# Nanobody variants against large ribosomal subunit protein uL29

The target is large ribosomal subunit protein uL29 from a Planctomycetota bacterium.

Target sequence: MKIDEIDSKTDSELAYDLGQMRKELFDLRFSAVAGSSSNTAQIKVIRRSIARVHTVLHERRSGIHGKAPKQ

Starting nanobody, numbered sequentially along the chain: QVQLQESGGGLVQAGGSLRLSCAASGHTSSLNQMGWFRQAPGKEREFVGAIILLYDYTSYADSVKDRFTISRDNAKNTVYLEMNNLKPEDTAVYYCAARTGSGKYNFEEEDVDYWGQGTQVTVSS

The two are predicted to dock like this:
């Protein structure tokens, strides 16, 4: 997920997206026995997206970097 | 419902570049993946590439890897296919495709929920 998209979304929308990404990450890891190299790259990308969204939500809640909750 | 509208097709010389666009409208929040398929005359429709919209993961058919790039514009609900170093065998009708739902890793033709009308790409020698 790109930073411009994250910045445009409300806290509730981002929380929903986090839930979806975490579910997909779990499913990808559960199927990792299949050994696909595309799964490995996909896991890396989704982890990065989860981290970005989590960081923005933390900044909004804490008021860091000029951020604030977004309703 | 979702409507998909392709644009950017046309005639280009071998070695050239072309950018296709697919604009999604309607209930676009339900979409999970968008991508491109192509069909050359007398051949079956084949996968070209796709993007998972939630986290921007892209994948490509081996025949176009390193030459084609998928990107998107979040604000416009538009997905692009940038085609570089085009070859005559890339001549086909290119279809935008979209899928709803989650938990799938492969973007297969039978999983497509919405198709665009197709746009012709012709690569001359």
């Amino acid at each position: 997920m790109k930073i411009d998209e994250i910045d445009s979304k409300t806290d509730s929308e981002l929380a929903y997206d986090l839930g979806q990404m975490r579910k997909e990450l779990f499913d990808l890891r559960f199927s990792a026995v299949a050994g696909s190299s595309s799964n490995t790259a996909q896991i890396k990308v989704i982890r990065r997206s989860i981290a970005r969204v989590h960081t923005v939500l933390h900044e909004r809640r804490s008021g860091i970097h000029g951020k604030a909750p977004k309703q | 419902q979702v409507q998909l509208q392709e644009s950017g097709g046309g005639l280009v010389q071998a070695g050239g570049s072309l950018r296709l666009s697919c604009a999604a409208s309607g209930h676009t929040s339900s979409l999970n993946q968008m991508g491109w398929f192509r069909q050359a005359p007398g051949k079956e429709r084949e996968f070209v590439g796709a993007i998972i919209l939630l986290y921007d993961y892209t994948s490509y058919a081996d025949s176009v890897k390193d030459r084609f790039t998928i990107s998107r514009d979040n604000a416009k609900n538009t997905v692009y296919l940038e085609m570089n170093n085009l070859k005559p065998e890339d001549t086909a009708v290119y279809y935008c495709a979209a899928r709803t739902g989650s938990g799938k890793y492969n973007f297969e033709e039978e999983d497509v929920d919405y198709w665009g009308q197709g746009t012709q790409v012709t690569v001359s020698s």

All structures and effects of sequence changes described here are computed predictions, not measurements.

## Asp56Gly, Tyr57Asn and Tyr105Asp

Set against the starting design, the Asp56Gly/Tyr57Asn/Tyr105Asp mutant is predicted to be a much weaker binder. In the starting CDR2, Asp56 hydrogen-bonds to the backbone of target Met1 and Lys2, and Tyr57 rests on target Ala41, Gln42 and Val45. In CDR3, Tyr105 covers target Leu28 and Gln42. The mutant cannot be placed reliably, perhaps because small polar side chains cannot replace two aromatic surfaces.

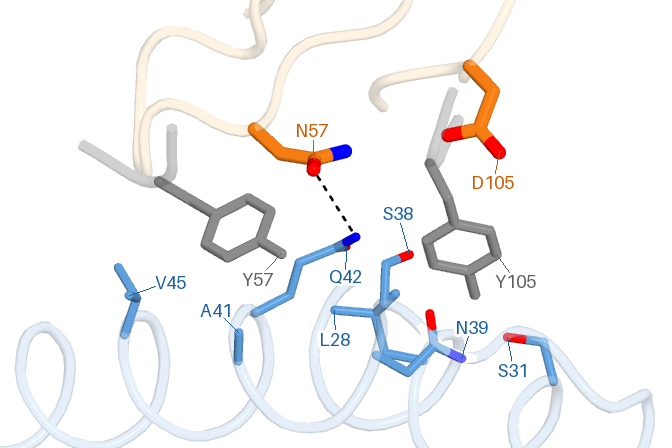
Tyr105Asp and Tyr57Asn near target Leu28, Ala41, Gln42 and Val45, with old side chains gray, new ones orange and target residues blue. These views use one predicted model apiece and draw its polar contacts as dashes; the text goes by what most predictions agree on, which may be fewer bonds.

## Tyr57Leu, Tyr105Phe and Glu110Lys

With Tyr57Leu, Tyr105Phe and Glu110Lys installed, the binder is expected to be far inferior. Its position on the target becomes uncertain. Both tyrosine replacements are hydrophobic but lack the hydroxyl, while Glu110Lys reverses a CDR3 charge that has no steady target partner. Any of the three could be responsible.

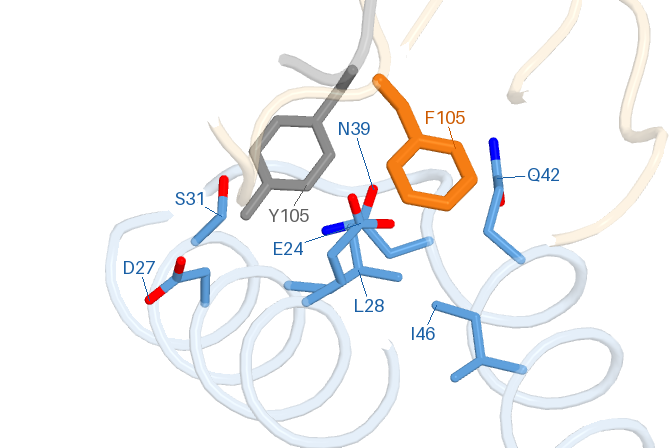
Tyr105Phe near target Glu24, Leu28 and Gln42.

## Leu53Ile, Leu54Gly and Asp56Glu

As a variant of the starting design, Leu53Ile/Leu54Gly/Asp56Glu is a much weaker binder in the prediction. No dependable binding mode emerges. Leu53 has no steady contact, but Leu54 lies against target Asp17, Gln20 and Met21, a contact that glycine has no side chain to supply. Glutamate at 56 also retains a negative charge already uncomfortably near target Glu5.

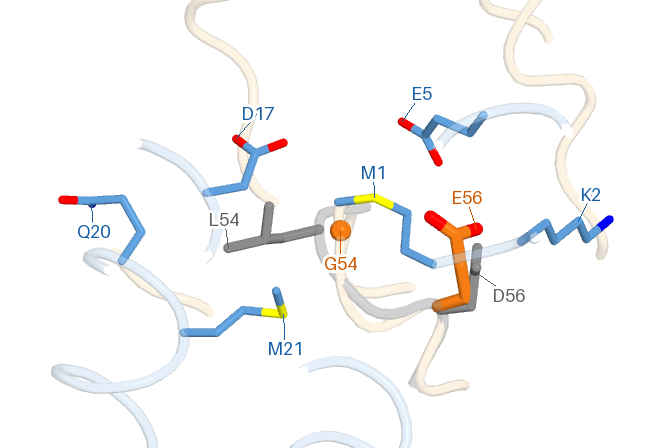
Leu54Gly and Asp56Glu, laid onto the earlier design's pose, near target Met1, Glu5, Asp17 and Met21.

## Ser102Ala, Gly103Asp and Tyr105Asp

The Ser102Ala/Gly103Asp/Tyr105Asp mutant is predicted to bind far more weakly than the starting design. Ser102 only grazes target Gln20 and Gly103 has no steady partner, but Tyr105 supplies a ring against target Leu28. The mutant has no well-defined placement. Losing that ring and adding two carboxylates near target Glu24 and Asp27 are both plausible causes.

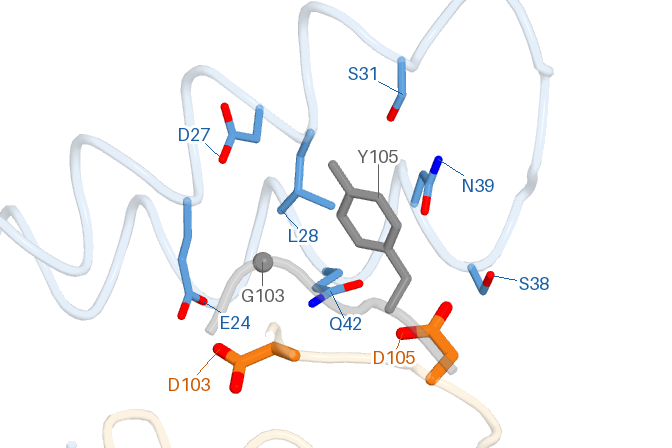
Tyr105Asp and Gly103Asp, laid onto the earlier design's pose, near target Glu24, Asp27 and Leu28.

## Tyr55Ser and Ser102Gly

With Tyr55Ser and Ser102Gly in place, the modelled binder is far inferior. CDR2 Tyr55 sits against target Met21, Gln42 and Ile46 and hydrogen-bonds to target Glu24 and Gln42. Serine keeps a hydroxyl but loses the ring and its reach, and the complex becomes uncertain. Since Ser102 makes so little contact, Tyr55Ser is the likelier cause.

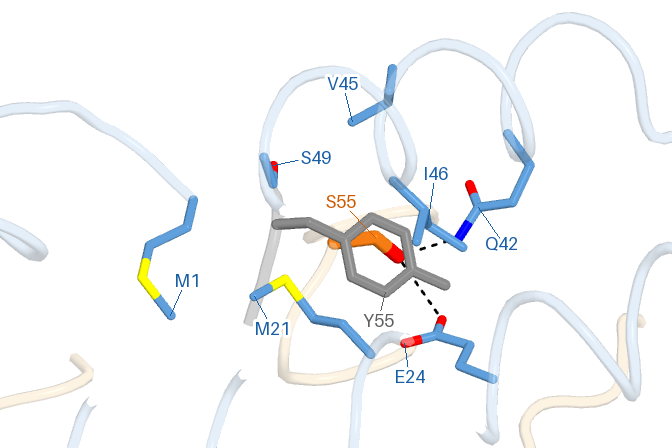
Tyr55Ser near target Met21, Glu24, Gln42 and Ile46.

## Ile52Val, Tyr55Pro and Tyr57Gln

Ile52Val/Tyr55Pro/Tyr57Gln is computed to be a much weaker binder, so the starting design remains the best so far. Ile52 only brushes target Gln42, but the other changes strip both CDR2 rings from the target helix bearing Gln42, Val45 and Ile46. Proline may also distort the loop. No reliable arrangement is found.

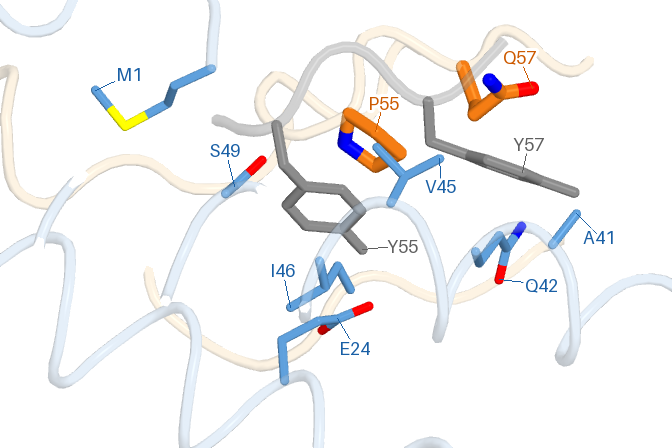
Tyr55Pro and Tyr57Gln near target Ala41, Gln42, Val45 and Ile46.

## Leu54Phe, Ser102Arg and Val112Phe

The Leu54Phe/Ser102Arg/Val112Phe mutant is predicted to be a stronger binder than the starting design, and all three changes are carried forward. Where serine made little contact, Arg102 forms salt bridges with target Asp17 and Glu24 and lies along target Gln20. Phe54 keeps target Asp17 and Met21 and trades Gln20 for Met1. CDR3 position 112 has no steady contact before or after.

The binder also shifts, so that Tyr55 reaches target Val45 and Ser49 but loses its hydrogen bond to Gln42, and Asp56 is no longer close to target Glu5. Charge pairing by Arg102 is a reasonable explanation for the gain, though it is not isolated.

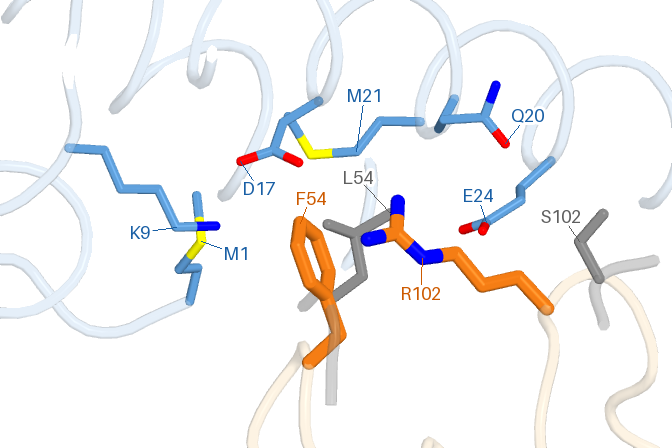
Leu54Phe and Ser102Arg near target Met1, Asp17, Gln20, Met21 and Glu24.

## Tyr55Glu and Arg102Tyr

With Tyr55Glu and Arg102Tyr installed, the binder is expected to be far inferior to the best design so far. It cannot be positioned with confidence. Glutamate replaces a ring that meets hydrophobic target residues and hydrogen-bonds to target Glu24, while tyrosine cannot form the salt bridges of Arg102. Both changes make the binder more negative opposite an acidic surface.

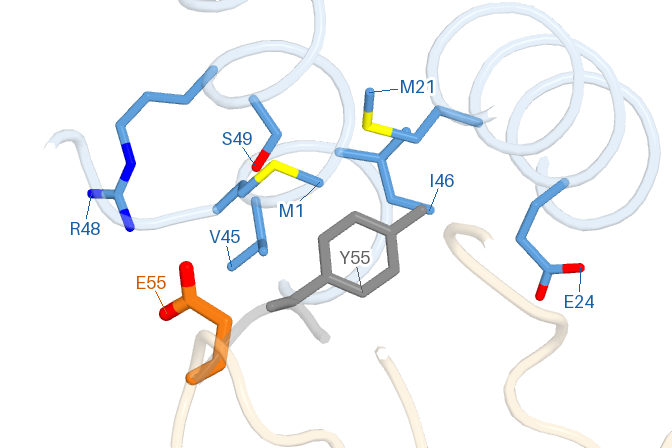
Tyr55Glu near target Met21, Glu24, Val45 and Ile46.

## Asn32Ile, Phe54Leu and Tyr55Trp

As a variant of the best design so far, Asn32Ile/Phe54Leu/Tyr55Trp is predicted to be a weaker binder, and it is set aside. CDR1 position 32 has no steady contact with either side chain. Leu54 keeps target Asp17 and Met21, and its backbone hydrogen-bonds to target Met1 and Ser49. Trp55 covers much the same patch as tyrosine but hydrogen-bonds to target Gln42 instead of Glu24. The binder shifts, and Arg102 loses target Glu24 while Tyr57 loses target Ala41. These losses may outweigh the new bonds.

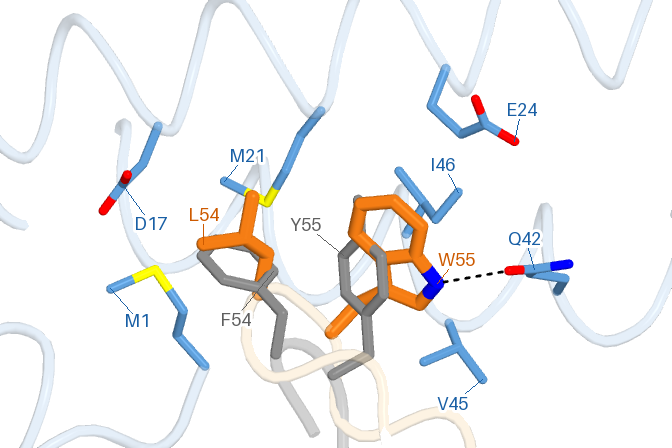
Tyr55Trp and Phe54Leu near target Met1, Met21, Glu24, Gln42 and Ile46.

## Ser29Ala, Phe54Leu and Tyr55Trp

Set against the best design so far, the Ser29Ala/Phe54Leu/Tyr55Trp mutant is predicted to be a much stronger binder, and it takes over as the best. Leu54 returns to target Asp17, Gln20 and Met21. Trp55 spans target Met21, Leu28, Gln42, Val45 and Ile46 while keeping the hydrogen bond to Glu24, as suits a broad ring with an NH donor. Binder Asn32 also bonds to target Glu24, whereas Arg102 loses that salt bridge and gains contact with target Lys23. Asp56 is again near target Glu5.

The preceding mutant has the same changes at 54 and 55, so the difference lies in Ser29Ala, in keeping Asn32, or in both. CDR1 position 29 has no steady target contact, so any effect it has is probably indirect.

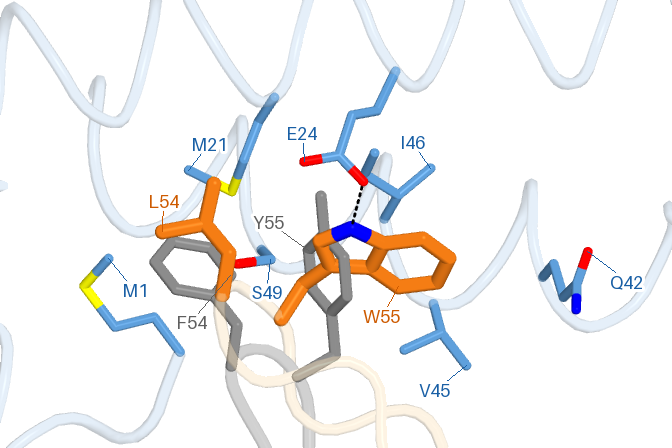
Tyr55Trp and Phe54Leu near target Met21, Glu24, Gln42, Val45 and Ile46.

## Asn32Ile and Ile52Thr

With Asn32Ile and Ile52Thr added, the binder is predicted to be superior, and both changes are kept. Ile32 exchanges the hydrogen bond to target Glu24 for nonpolar contact with Gln20 and Glu24. Thr52, like isoleucine, only brushes target Gln42. The Leu54 backbone gains hydrogen bonds to target Met1 and Ser49, while Trp55 leaves target Leu28 and now rests on Glu24 without bonding to it. Ile32 made no steady contact in the earlier mutant that carried it, so its value seems to depend on the surrounding sequence.

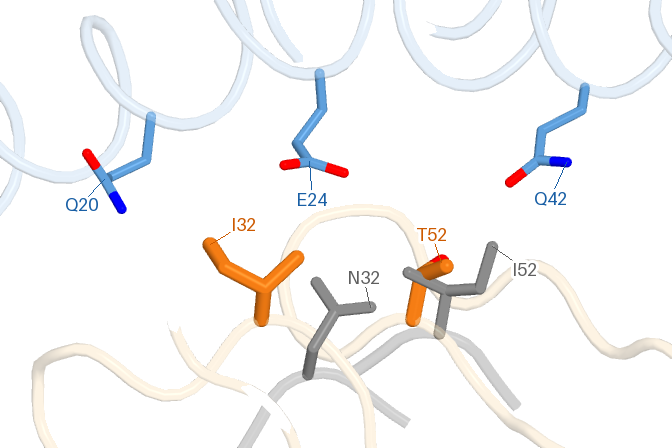
Asn32Ile and Ile52Thr near target Gln20, Glu24 and Gln42.

## Leu54Lys, Arg102Val and Gly103Tyr

Leu54Lys/Arg102Val/Gly103Tyr is a much weaker binder than the best design so far in the prediction. In that design, Arg102 lies along target Lys23 and forms a salt bridge with target Asp27, and the Gly103 backbone hydrogen-bonds to target Glu24. Valine removes the charge pair, tyrosine may crowd the backbone contact, and lysine brings a charge beside target Met21. The mutant's placement is too uncertain to separate these effects.

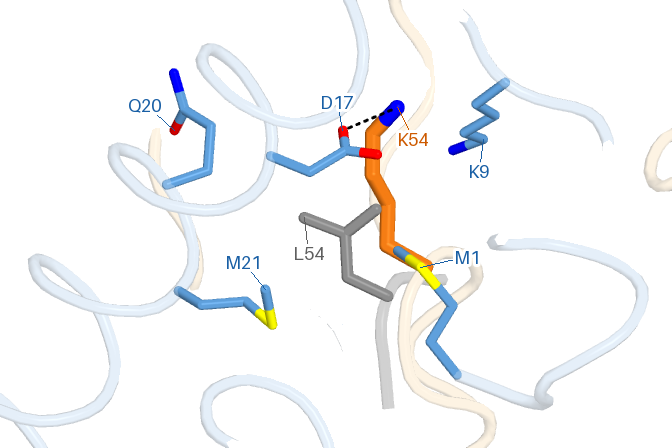
Leu54Lys near target Met1, Asp17, Gln20 and Met21.

## Ser30Trp, Arg99His and Tyr105Asn

The Ser30Trp/Arg99His/Tyr105Asn mutant is computed to bind far more weakly than the best design so far. CDR1 Trp30 makes fuller contact with target Tyr16 than serine does. However, His99 lacks the salt bridge that CDR3 Arg99 makes with target Glu24, and Asn105 bonds to target Ser31 instead of covering Leu28 and bonding to Glu24. Gly103 also loses its bond to that glutamate. Losing these partners of Glu24 probably costs more than the tryptophan adds.

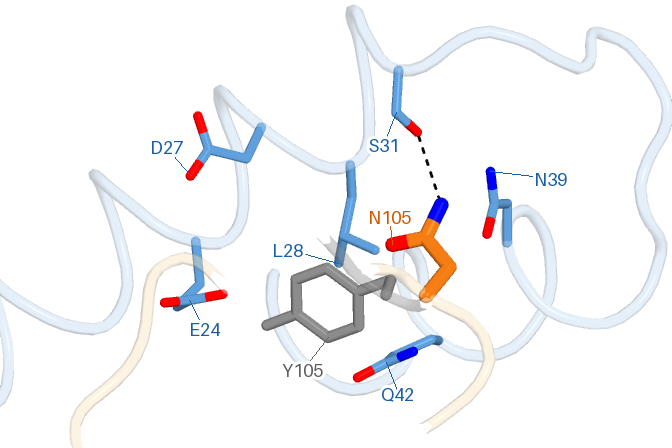
Tyr105Asn near target Glu24, Leu28 and Ser31.

## Ile32Ser, Trp55Tyr and Thr100Val

With Ile32Ser, Trp55Tyr and Thr100Val installed, the binder is expected to be far inferior. Ser32 loses the contacts with target Gln20 and Glu24, and CDR3 Val100 loses a faint one with Gln20. Tyr55 hydrogen-bonds to both target Glu24 and Gln42 but no longer covers Val45. Binder Arg99 and Tyr105 lose their bonds to target Glu24, suggesting that the smaller side chains disturb the network around it.

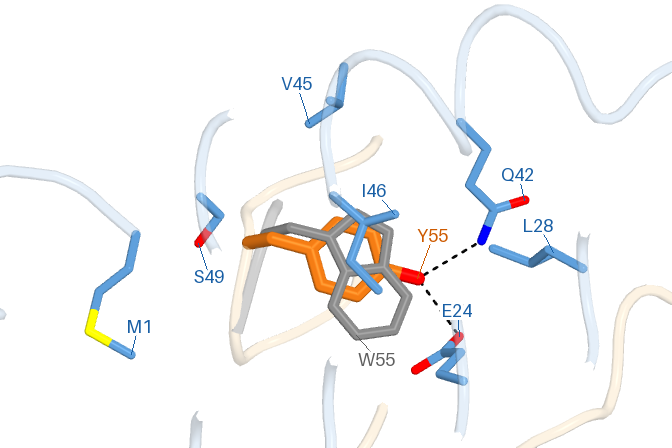
Trp55Tyr near target Glu24, Gln42, Val45 and Ile46.

## Thr52Gln and Arg102Tyr

As a variant of the best design so far, Thr52Gln/Arg102Tyr is predicted to be a much weaker binder. Gln52 remains marginal at target Gln42. Tyr102 still lies along target Lys23 and Asp27 and adds a backbone bond to target Gln20, but a hydrogen bond replaces the salt bridge to Asp27. Ile32 and Arg99 lose target Glu24, and Tyr57 loses target Val45. A neutral donor may be a poor substitute for arginine here.

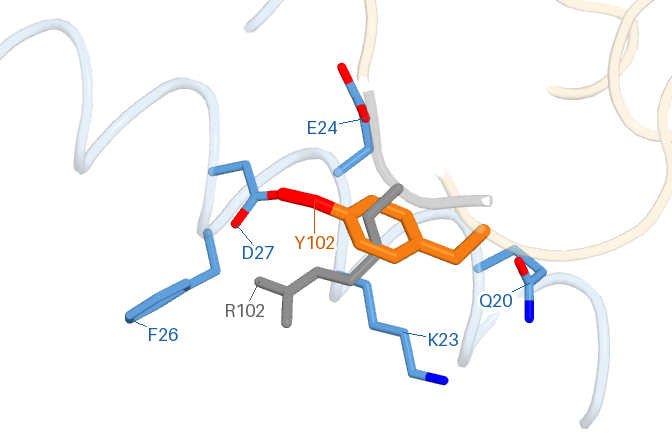
Arg102Tyr near target Gln20, Lys23, Glu24 and Asp27.

## Leu54Ile, Tyr57Trp and Gly101Tyr

Set against the best design so far, the Leu54Ile/Tyr57Trp/Gly101Tyr mutant is modelled as a much weaker binder. Ile54 keeps the backbone bond to target Met1 but not to Ser49, and Trp57 meets the same target residues as tyrosine. Gly101 grazes target Glu24, whereas Tyr101 has no steady contact. Ile32 and Arg99 both lose target Glu24, and Arg102 moves toward it from Asp27. Added bulk in CDR3 may drive this rearrangement, but the contacts do not identify the cause.

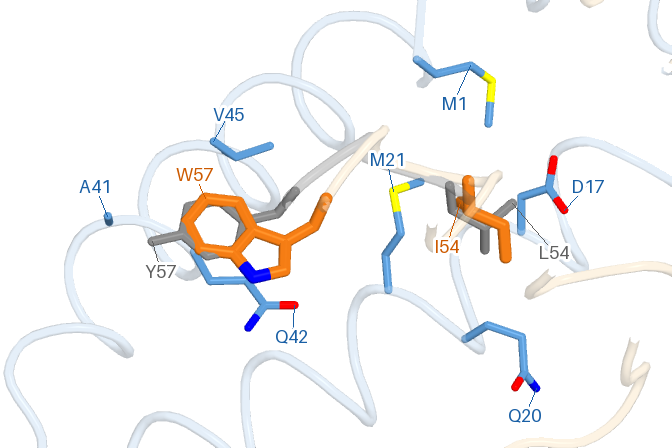
Leu54Ile and Tyr57Trp near target Met1, Met21, Ala41, Gln42 and Val45.

## Final design and what the target favors

The best design overall carries Ser29Ala, Asn32Ile, Ile52Thr, Tyr55Trp, Ser102Arg and Val112Phe. It is predicted to bind far better than the starting design, with a confidently modelled interface.

Final sequence: QVQLQESGGGLVQAGGSLRLSCAASGHTASLIQMGWFRQAPGKEREFVGAITLLWDYTSYADSVKDRFTISRDNAKNTVYLEMNNLKPEDTAVYYCAARTGRGKYNFEEEDFDYWGQGTQVTVSS

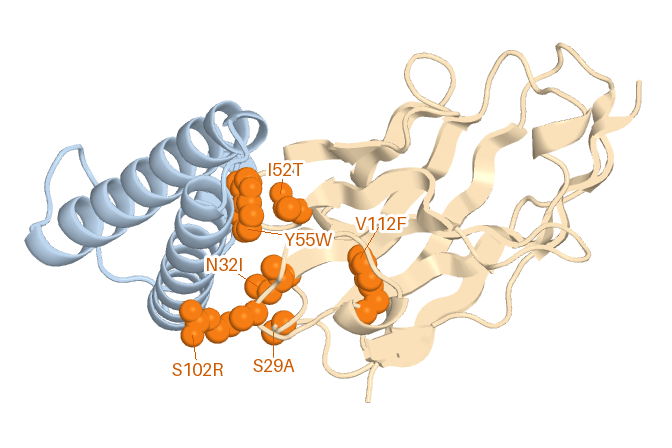
The whole final complex, with the target pale blue, the binder pale orange and side chains that differ from the start as orange spheres.

The predictions favor large hydrophobic side chains in CDR2: Leu54 against target Asp17 and Met21, Trp55 across target Met21, Val45 and Ile46, and Tyr57 on target Ala41, Gln42 and Val45. Opposite the target's acidic residues, they favor positive charges and hydrogen-bond donors. Arg99, the Gly103 backbone and Tyr105 converge on target Glu24, with Ile32 alongside, and Tyr105 also covers target Leu28. Arg102 pairs with target Asp27, and framework Arg72 and Asn74 engage target Glu5.

The predictions disfavor shrinking the rings at 55, 57 and 105, adding acidic residues at 55, 103 or 105, replacing Arg99 or Arg102, and putting bulky side chains in place of Gly101 or Gly103. Because every mutant combines several changes, these preferences are inferred from patterns rather than established for single residues.